# A nanobody against ribosomal protein uL13

On bacterial large ribosomal subunit protein uL13, this nanobody covers a surface where helices lie beside a stretch of strand. Much of the patch is hydrophobic, with polar side chains and exposed backbone around it.

Target sequence: MKTFTATPETVTRDWFVVDADGKTLGRIATEIALRLRGKHKPEYTPHVDTGDYIIVINAEKVTVTGNKAQGKTYYSHSGFPGGIKQISFEKLQAHKPEMIIEKAVKGMLPKGPLGRAMFRKLKVYAGAEHNHAAQQPQVLDI

Starting nanobody sequence: EVQLVESGGGVVQPGGSLRLSCVASRIDVRMSMMAWYRQTPGNQRDWLATIIGRDLTFYADSVKGRFTVSRDNAKNTVYLQMNSLRPEDTALYYCRDDYRGYWGQGTLVTVSS

In silico complex, binder last:
Amino acid sequence: MKTFTATPETVTRDWFVVDADGKTLGRIATEIALRLRGKHKPEYTPHVDTGDYIIVINAEKVTVTGNKAQGKTYYSHSGFPGGIKQISFEKLQAHKPEMIIEKAVKGMLPKGPLGRAMFRKLKVYAGAEHNHAAQQPQVLDI
Amino acid sequence: EVQLVESGGGVVQPGGSLRLSCVASRIDVRMSMMAWYRQTPGNQRDWLATIIGRDLTFYADSVKGRFTVSRDNAKNTVYLQMNSLRPEDTALYYCRDDYRGYWGQGTLVTVSS
Repeated sequence: MKTFTATPETVTRDWFVVDADGKTLGRIATEIALRLRGKHKPEYTPHVDTGDYIIVINAEKVTVTGNKAQGKTYYSHSGFPGGIKQISFEKLQAHKPEMIIEKAVKGMLPKGPLGRAMFRKLKVYAGAEHNHAAQQPQVLDI
Repeated sequence: EVQLVESGGGVVQPGGSLRLSCVASRIDVRMSMMAWYRQTPGNQRDWLATIIGRDLTFYADSVKGRFTVSRDNAKNTVYLQMNSLRPEDTALYYCRDDYRGYWGQGTLVTVSS
């Protein structure tokens, strides 16, 4: 059995579509991050981006918890002193629905150039339409 | 198999503070959605706070501004800092890996008047 080690030239990348409608943020962000990193592939190599492209649609419909029917949820970003204060998740979602998924996924990727390359393969859309039909993305049911 | 062990519960006066710890094994808390819940007798567990990734945090209205969730990656531990505690915060507090569905055993917090 020969050992396979990926190089940038040998990596095959697929395109997937994930529908965020009815999904919880943590669950889809974790699954997306794993696929952007390529850890699900046999050719995974820590220093090479082996991941796939992930399209997210209906980002505006993602939820924070799976079954908390009532009560407001507050988003907080703990940066430097004077950073973003707590605001309603519903208000943030209405204003910038892509941002929450993007931030969640980015926080699960490596820092530095490799992680930025992985993050660039994430394409998040607020509604049901995306711009990647030519890539013939496969539906990813997660 | 995943294990989550909470600690730091105890008895505190109203207005006081406690910090709960949740030590995880066999998962990387950075690559998970870690959350805190609490339960009073006869009631369902109520979601309180979630931390995702590096520092993306979410809070229920009942604890907004009083509780802070954080983590220490070197210790693979998630924290819940509880300030300005009230008698209604008395409960059994649970850590959960919301992605995988694993619960800790819980740690009791009592806020006595």

Numbering runs sequentially along each chain and follows no antibody scheme. All structures are computed, and each change in binding reflects how a structure predictor rates the variant's interface, not a measurement. Each variant is made from the running best and compared with it.

## CDR3 and the end of CDR2

Should changing the binder's tyrosine 99 to phenylalanine weaken binding?

Yes, predicted binding is worse than for the starting design, which stays the running best. In CDR3, Tyr99 rests against the target's Arg27, Thr30 and Glu31 and hydrogen bonds to Glu31. Phenylalanine keeps the ring without the hydroxyl, and the variant cannot be placed reliably. A polar contact with this helix may therefore matter.

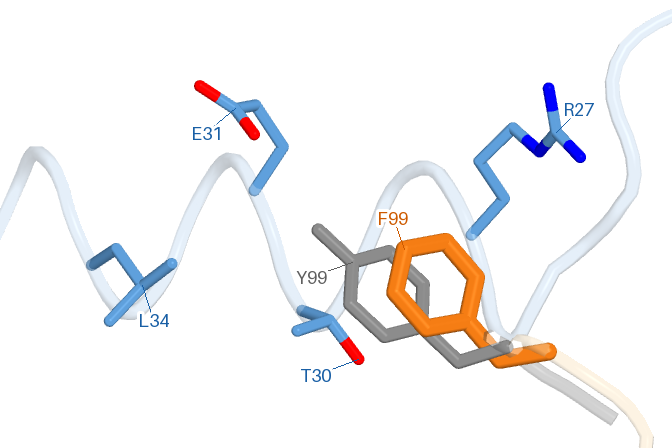
Tyrosine 99 to phenylalanine near target Arg27, Thr30 and Glu31, with the old side chain gray, the new one orange and target residues blue. These views use one predicted model apiece and draw its polar contacts as dashes; the text counts only contacts that most of the models share.

Could tyrosine 59 to histidine give the binder a tighter hold?

Yes, the predicted hold is tighter, and His59 is carried forward. Both residues at this CDR2 position make a backbone hydrogen bond with the backbone of target Tyr74. The smaller histidine gives up contact with target Ser76, and the binder's Trp47 loses contact with target Thr73. These changes do not explain the gain.

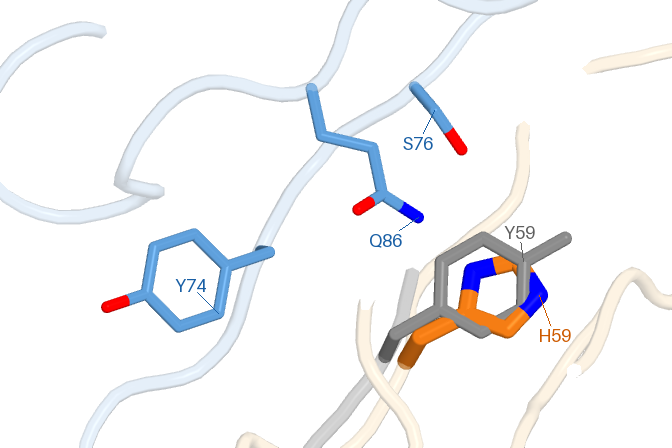
Tyrosine 59 to histidine beside target Tyr74, Ser76 and Gln86.

How does tyrosine 99 to asparagine affect the bound state?

Its predicted stability is about the same, so Tyr99 stays. Asparagine trades tyrosine's packing and its bonds to target Arg27 and Glu31 for hydrogen bonds to target Thr30 and the Gly26 backbone. Elsewhere, binder Met31 gains a backbone bond to Thr30 and binder Asp55 a salt bridge with target Lys103, while binder Thr57 loses one bond to target Ser76. Gains and losses seem to cancel.

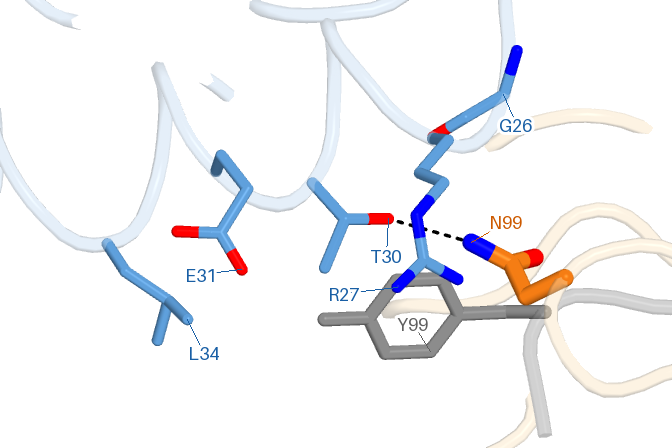
Tyrosine 99 to asparagine near target Gly26, Arg27, Thr30 and Glu31.

## CDR1 and its neighbouring loops

Does combining arginine 30 to tyrosine with methionine 33 to glutamine damage the interface?

No, it likely benefits predicted binding, and both CDR1 substitutions join the running best. The binder's Arg30 hydrogen bonds to the backbone of target Leu109, whereas Tyr30 lies against target Met108. Gln33 keeps methionine's contact with target Gly26, and its amide adds a hydrogen bond to that residue's backbone. Binder Met31 also gains a backbone bond to target Thr30, while binder Thr57 loses one bond to target Ser76. Neither substitution can be credited alone.

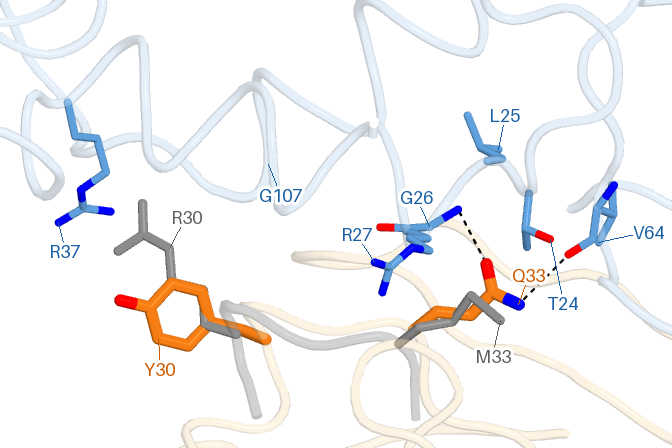
Arginine 30 to tyrosine and methionine 33 to glutamine, with target Leu25, Gly26, Arg37 and Gly107.

Would a variant with glycine 53 to lysine and aspartate 55 to asparagine outcompete the running best?

No, it is predicted to lose by a wide margin. In CDR2, Gly53 only grazes target Gly107 and Met108, and Asp55 hydrogen bonds to target Ser78. The variant adds a long, positive side chain and removes a negative charge. It has no dependable modelled position, and this pair alone cannot show which change is responsible.

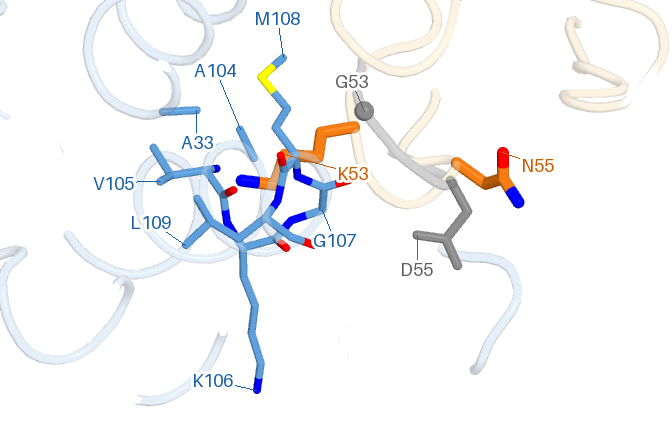
Glycine 53 to lysine and aspartate 55 to asparagine, laid onto the running best's pose near target Ala104, Gly107 and Met108.

Is binding impaired by tyrosine 99 to tryptophan?

Yes, predicted binding is impaired. The larger ring still rests on target Arg27 and Thr30, but tyrosine's contacts with Glu31 and its backbone bond to Arg27 disappear. Extra aromatic surface seems a poor replacement for well-placed hydrogen bonds here.

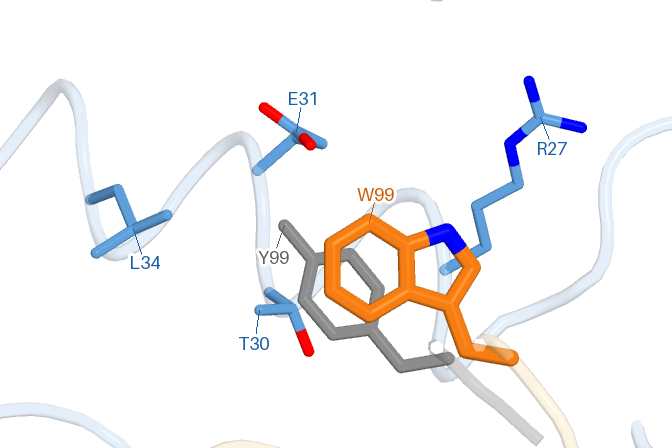
Tyrosine 99 to tryptophan beside target Arg27, Thr30, Glu31 and Leu34.

Should tyrosine 30 to phenylalanine, together with leucine 56 to phenylalanine, bind worse than the running best?

Yes, the pair is predicted to bind worse. The binder's Phe30 keeps target Met108 and adds Gly107. In CDR2, Leu56 touches target Tyr75, Lys103 and Ala104; Phe56 loses Tyr75 but reaches Leu25, Tyr74 and Ile100, and binder Phe58 also gains Tyr74. Broader contact does not help here, and the loss cannot be assigned to either substitution.

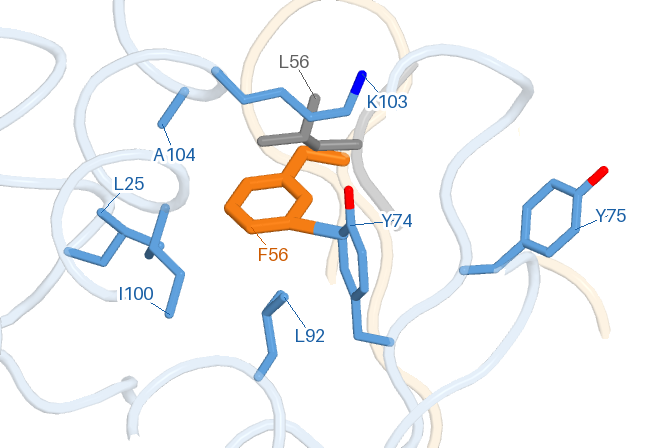
Leucine 56 to phenylalanine among target Leu25, Tyr74, Tyr75, Ile100, Lys103 and Ala104.

## The middle of CDR2, and CDR3

Could glycine 53 to lysine, on its own, tighten the hold?

No, the predicted hold is far looser, and the binder finds no reliable placement. This substitution is thus enough to cause a loss like that of the earlier pair. Glycine sits close to target Gly107 and Met108, so lysine may lack room, or the loop may need glycine's backbone flexibility.

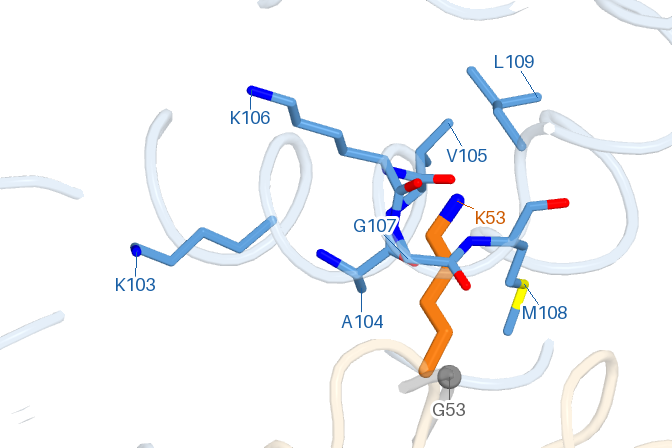
Glycine 53 to lysine, laid onto the running best's pose near target Lys103, Ala104, Gly107 and Met108.

What does isoleucine 52 to tyrosine do to the bound state?

The bound state is predicted to be greatly destabilised. The binder's Ile52 fits against target Leu25 and Gly26, at the start of a helix. With tyrosine, no trustworthy arrangement emerges. A long ring with a polar tip is probably too much for a space that suits a compact hydrophobic side chain.

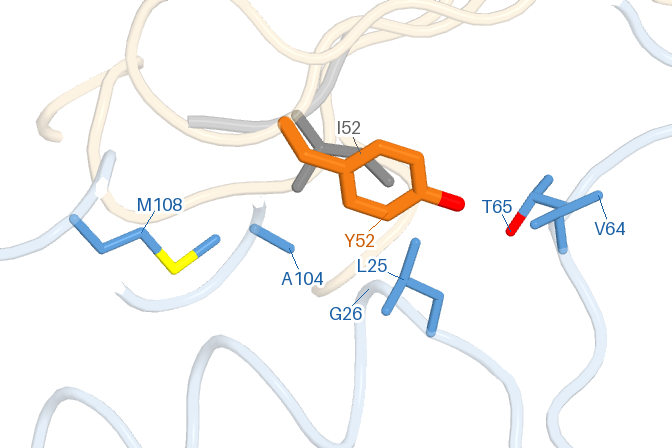
Isoleucine 52 to tyrosine near target Leu25, Gly26, Val64 and Ala104.

Does tyrosine 99 to arginine harm the interface?

Yes, predicted binding suffers. Arginine could in principle pair with target Glu31, but in the model it touches only Thr30, losing tyrosine's contacts with both Glu31 and Arg27. Binder Phe58 also loses target Tyr75. The target's own Arg27 may make a second positive charge unwelcome.

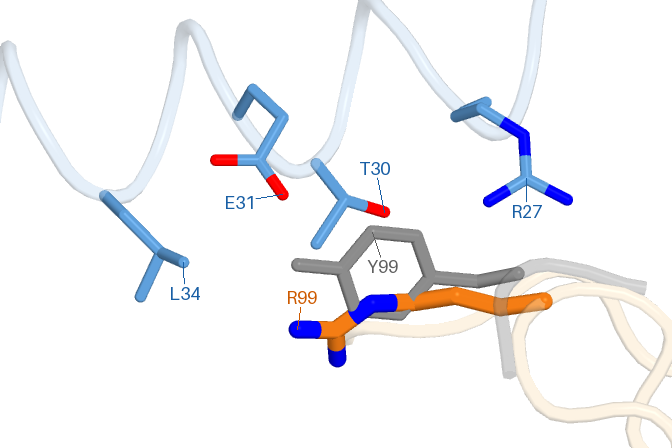
Tyrosine 99 to arginine beside target Arg27, Thr30 and Glu31.

Would threonine 50 to glycine, paired with tyrosine 99 to arginine, outcompete the running best?

No, it is expected to lose heavily. The binder's Thr50, in CDR2, only brushes target Thr65, while Tyr99 bonds to target Arg27 and Glu31. With both replaced, the binder's position becomes uncertain. The drop exceeds that for Arg99 alone, suggesting that Thr50 helps, perhaps by supporting the loop, though it is never changed by itself.

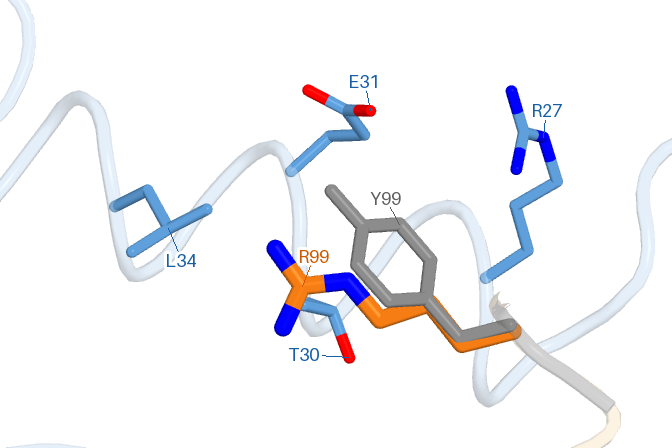
Tyrosine 99 to arginine, laid onto the running best's pose near target Arg27, Thr30 and Glu31.

## Along the target's strand

Is binding weakened by histidine 59 to valine?

No, predicted binding is preserved, though without a gain His59 stays. Valine loses the backbone bond to target Tyr74 and makes only glancing contact with target Lys72 and Thr73. That bond appears dispensable, and the contacts leave open why these smaller residues suit the position better than tyrosine.

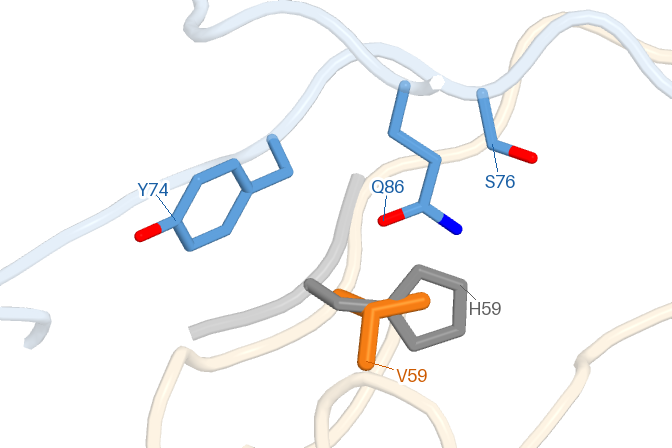
Histidine 59 to valine near target Tyr74, Ser76 and Gln86.

Should phenylalanine 58 to aspartate bind worse than the running best?

Yes, far worse in the prediction. The binder's Phe58 nestles among target Leu25, Val64, Thr73, Tyr75, Phe89 and Ile100, whereas aspartate keeps no consistent contact. The binder shifts: its Thr57 loses the backbone bond with target Ser76, and its Asp61 lets go of target Tyr74. A new bond from binder Tyr30 to target Arg37 does not compensate. The ring probably anchors the interface in a hydrophobic pocket ill suited to a small, charged group.

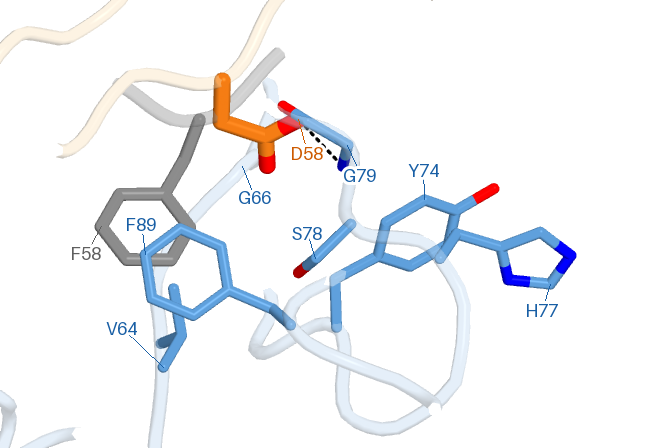
Phenylalanine 58 to aspartate, with target Val64, Tyr74, His77 and Phe89.

## Against the target's helices

Could methionine 31 to histidine give a tighter hold?

No, the modelled hold is much looser. In CDR1, Met31 lies against target Leu34 and Met108 and makes a backbone bond to target Thr30. Histidine still touches Met108 and bonds to its backbone, but Leu34 and Thr30 are lost and the binder moves. A flexible, nonpolar chain seems to fit here better than a rigid, polar ring.

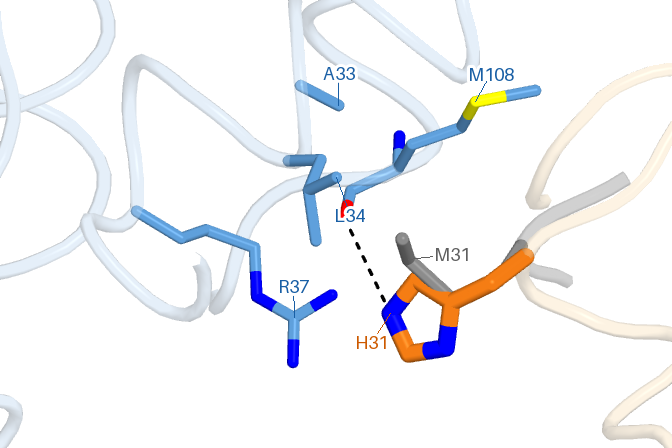
Methionine 31 to histidine near target Ala33, Leu34, Arg37 and Met108.

What is the impact of leucine 56 to isoleucine on the bound state?

It is predicted to be essentially unaltered, and Leu56 stays. Both side chains contact target Tyr75, Lys103 and Ala104. They share size and hydrophobicity, and this site appears indifferent to where the chain branches.

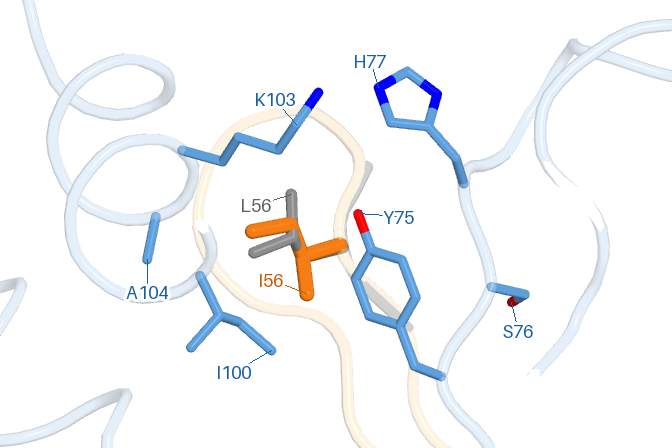
Leucine 56 to isoleucine beside target Tyr75, Ile100, Lys103 and Ala104.

Does tyrosine 99 to asparagine damage the interface now that the binder carries Tyr30 and Gln33?

No, it likely benefits predicted binding, and Asn99 is carried forward. Asparagine gives up target Glu31 but hydrogen bonds to target Thr30. Unlike in the earlier attempt, it also keeps the packing and backbone bond with target Arg27. That may explain why a previously neutral substitution helps alongside the altered CDR1.

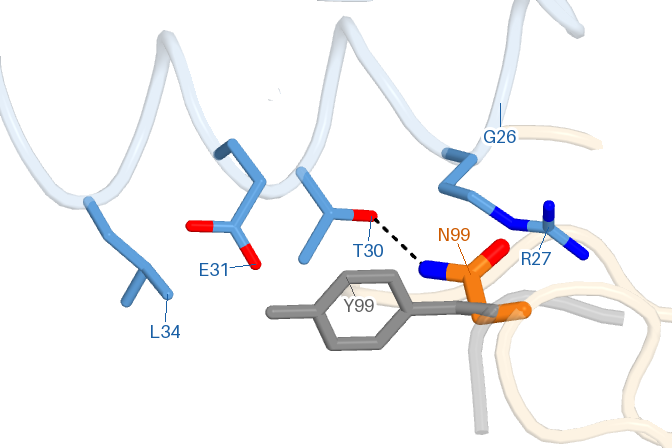
Tyrosine 99 to asparagine beside target Gly26, Arg27, Thr30 and Glu31.

## What the target wants from a binder

The overall best design combines arginine 30 to tyrosine, methionine 33 to glutamine, tyrosine 59 to histidine and tyrosine 99 to asparagine. It is predicted to bind far better than the start, with moderate confidence in the modelled interface.

Final nanobody sequence: EVQLVESGGGVVQPGGSLRLSCVASRIDVYMSQMAWYRQTPGNQRDWLATIIGRDLTFHADSVKGRFTVSRDNAKNTVYLQMNSLRPEDTALYYCRDDNRGYWGQGTLVTVSS

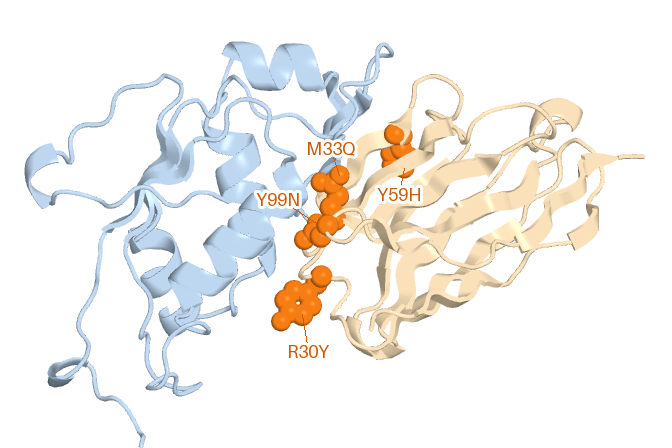
The final complex, with the target pale blue, the binder pale orange and side chains that differ from the start as orange spheres.

The predictions favor a hydrophobic core on the binder: Phe58 in the pocket around target Leu25, Val64, Tyr75 and Phe89, compact Ile52 against target Leu25 and Gly26, and Met31 on target Leu34 and Met108. Binder position 56 accepts leucine or isoleucine, and Gly53 and Thr50 are best kept.

Around that core, they favor a neutral, polar residue at binder position 99 that hydrogen bonds to the target helix, with asparagine doing best once CDR1 is altered. Binder Tyr30 and Gln33 are favored as a pair, resting on target Met108 and bonding to the target Gly26 backbone respectively. Position 59 takes histidine or valine.

The predictions argue most strongly against aspartate at binder position 58, tyrosine at 52, lysine at 53 and histidine at 31, and also against phenylalanine, tryptophan or arginine at 99.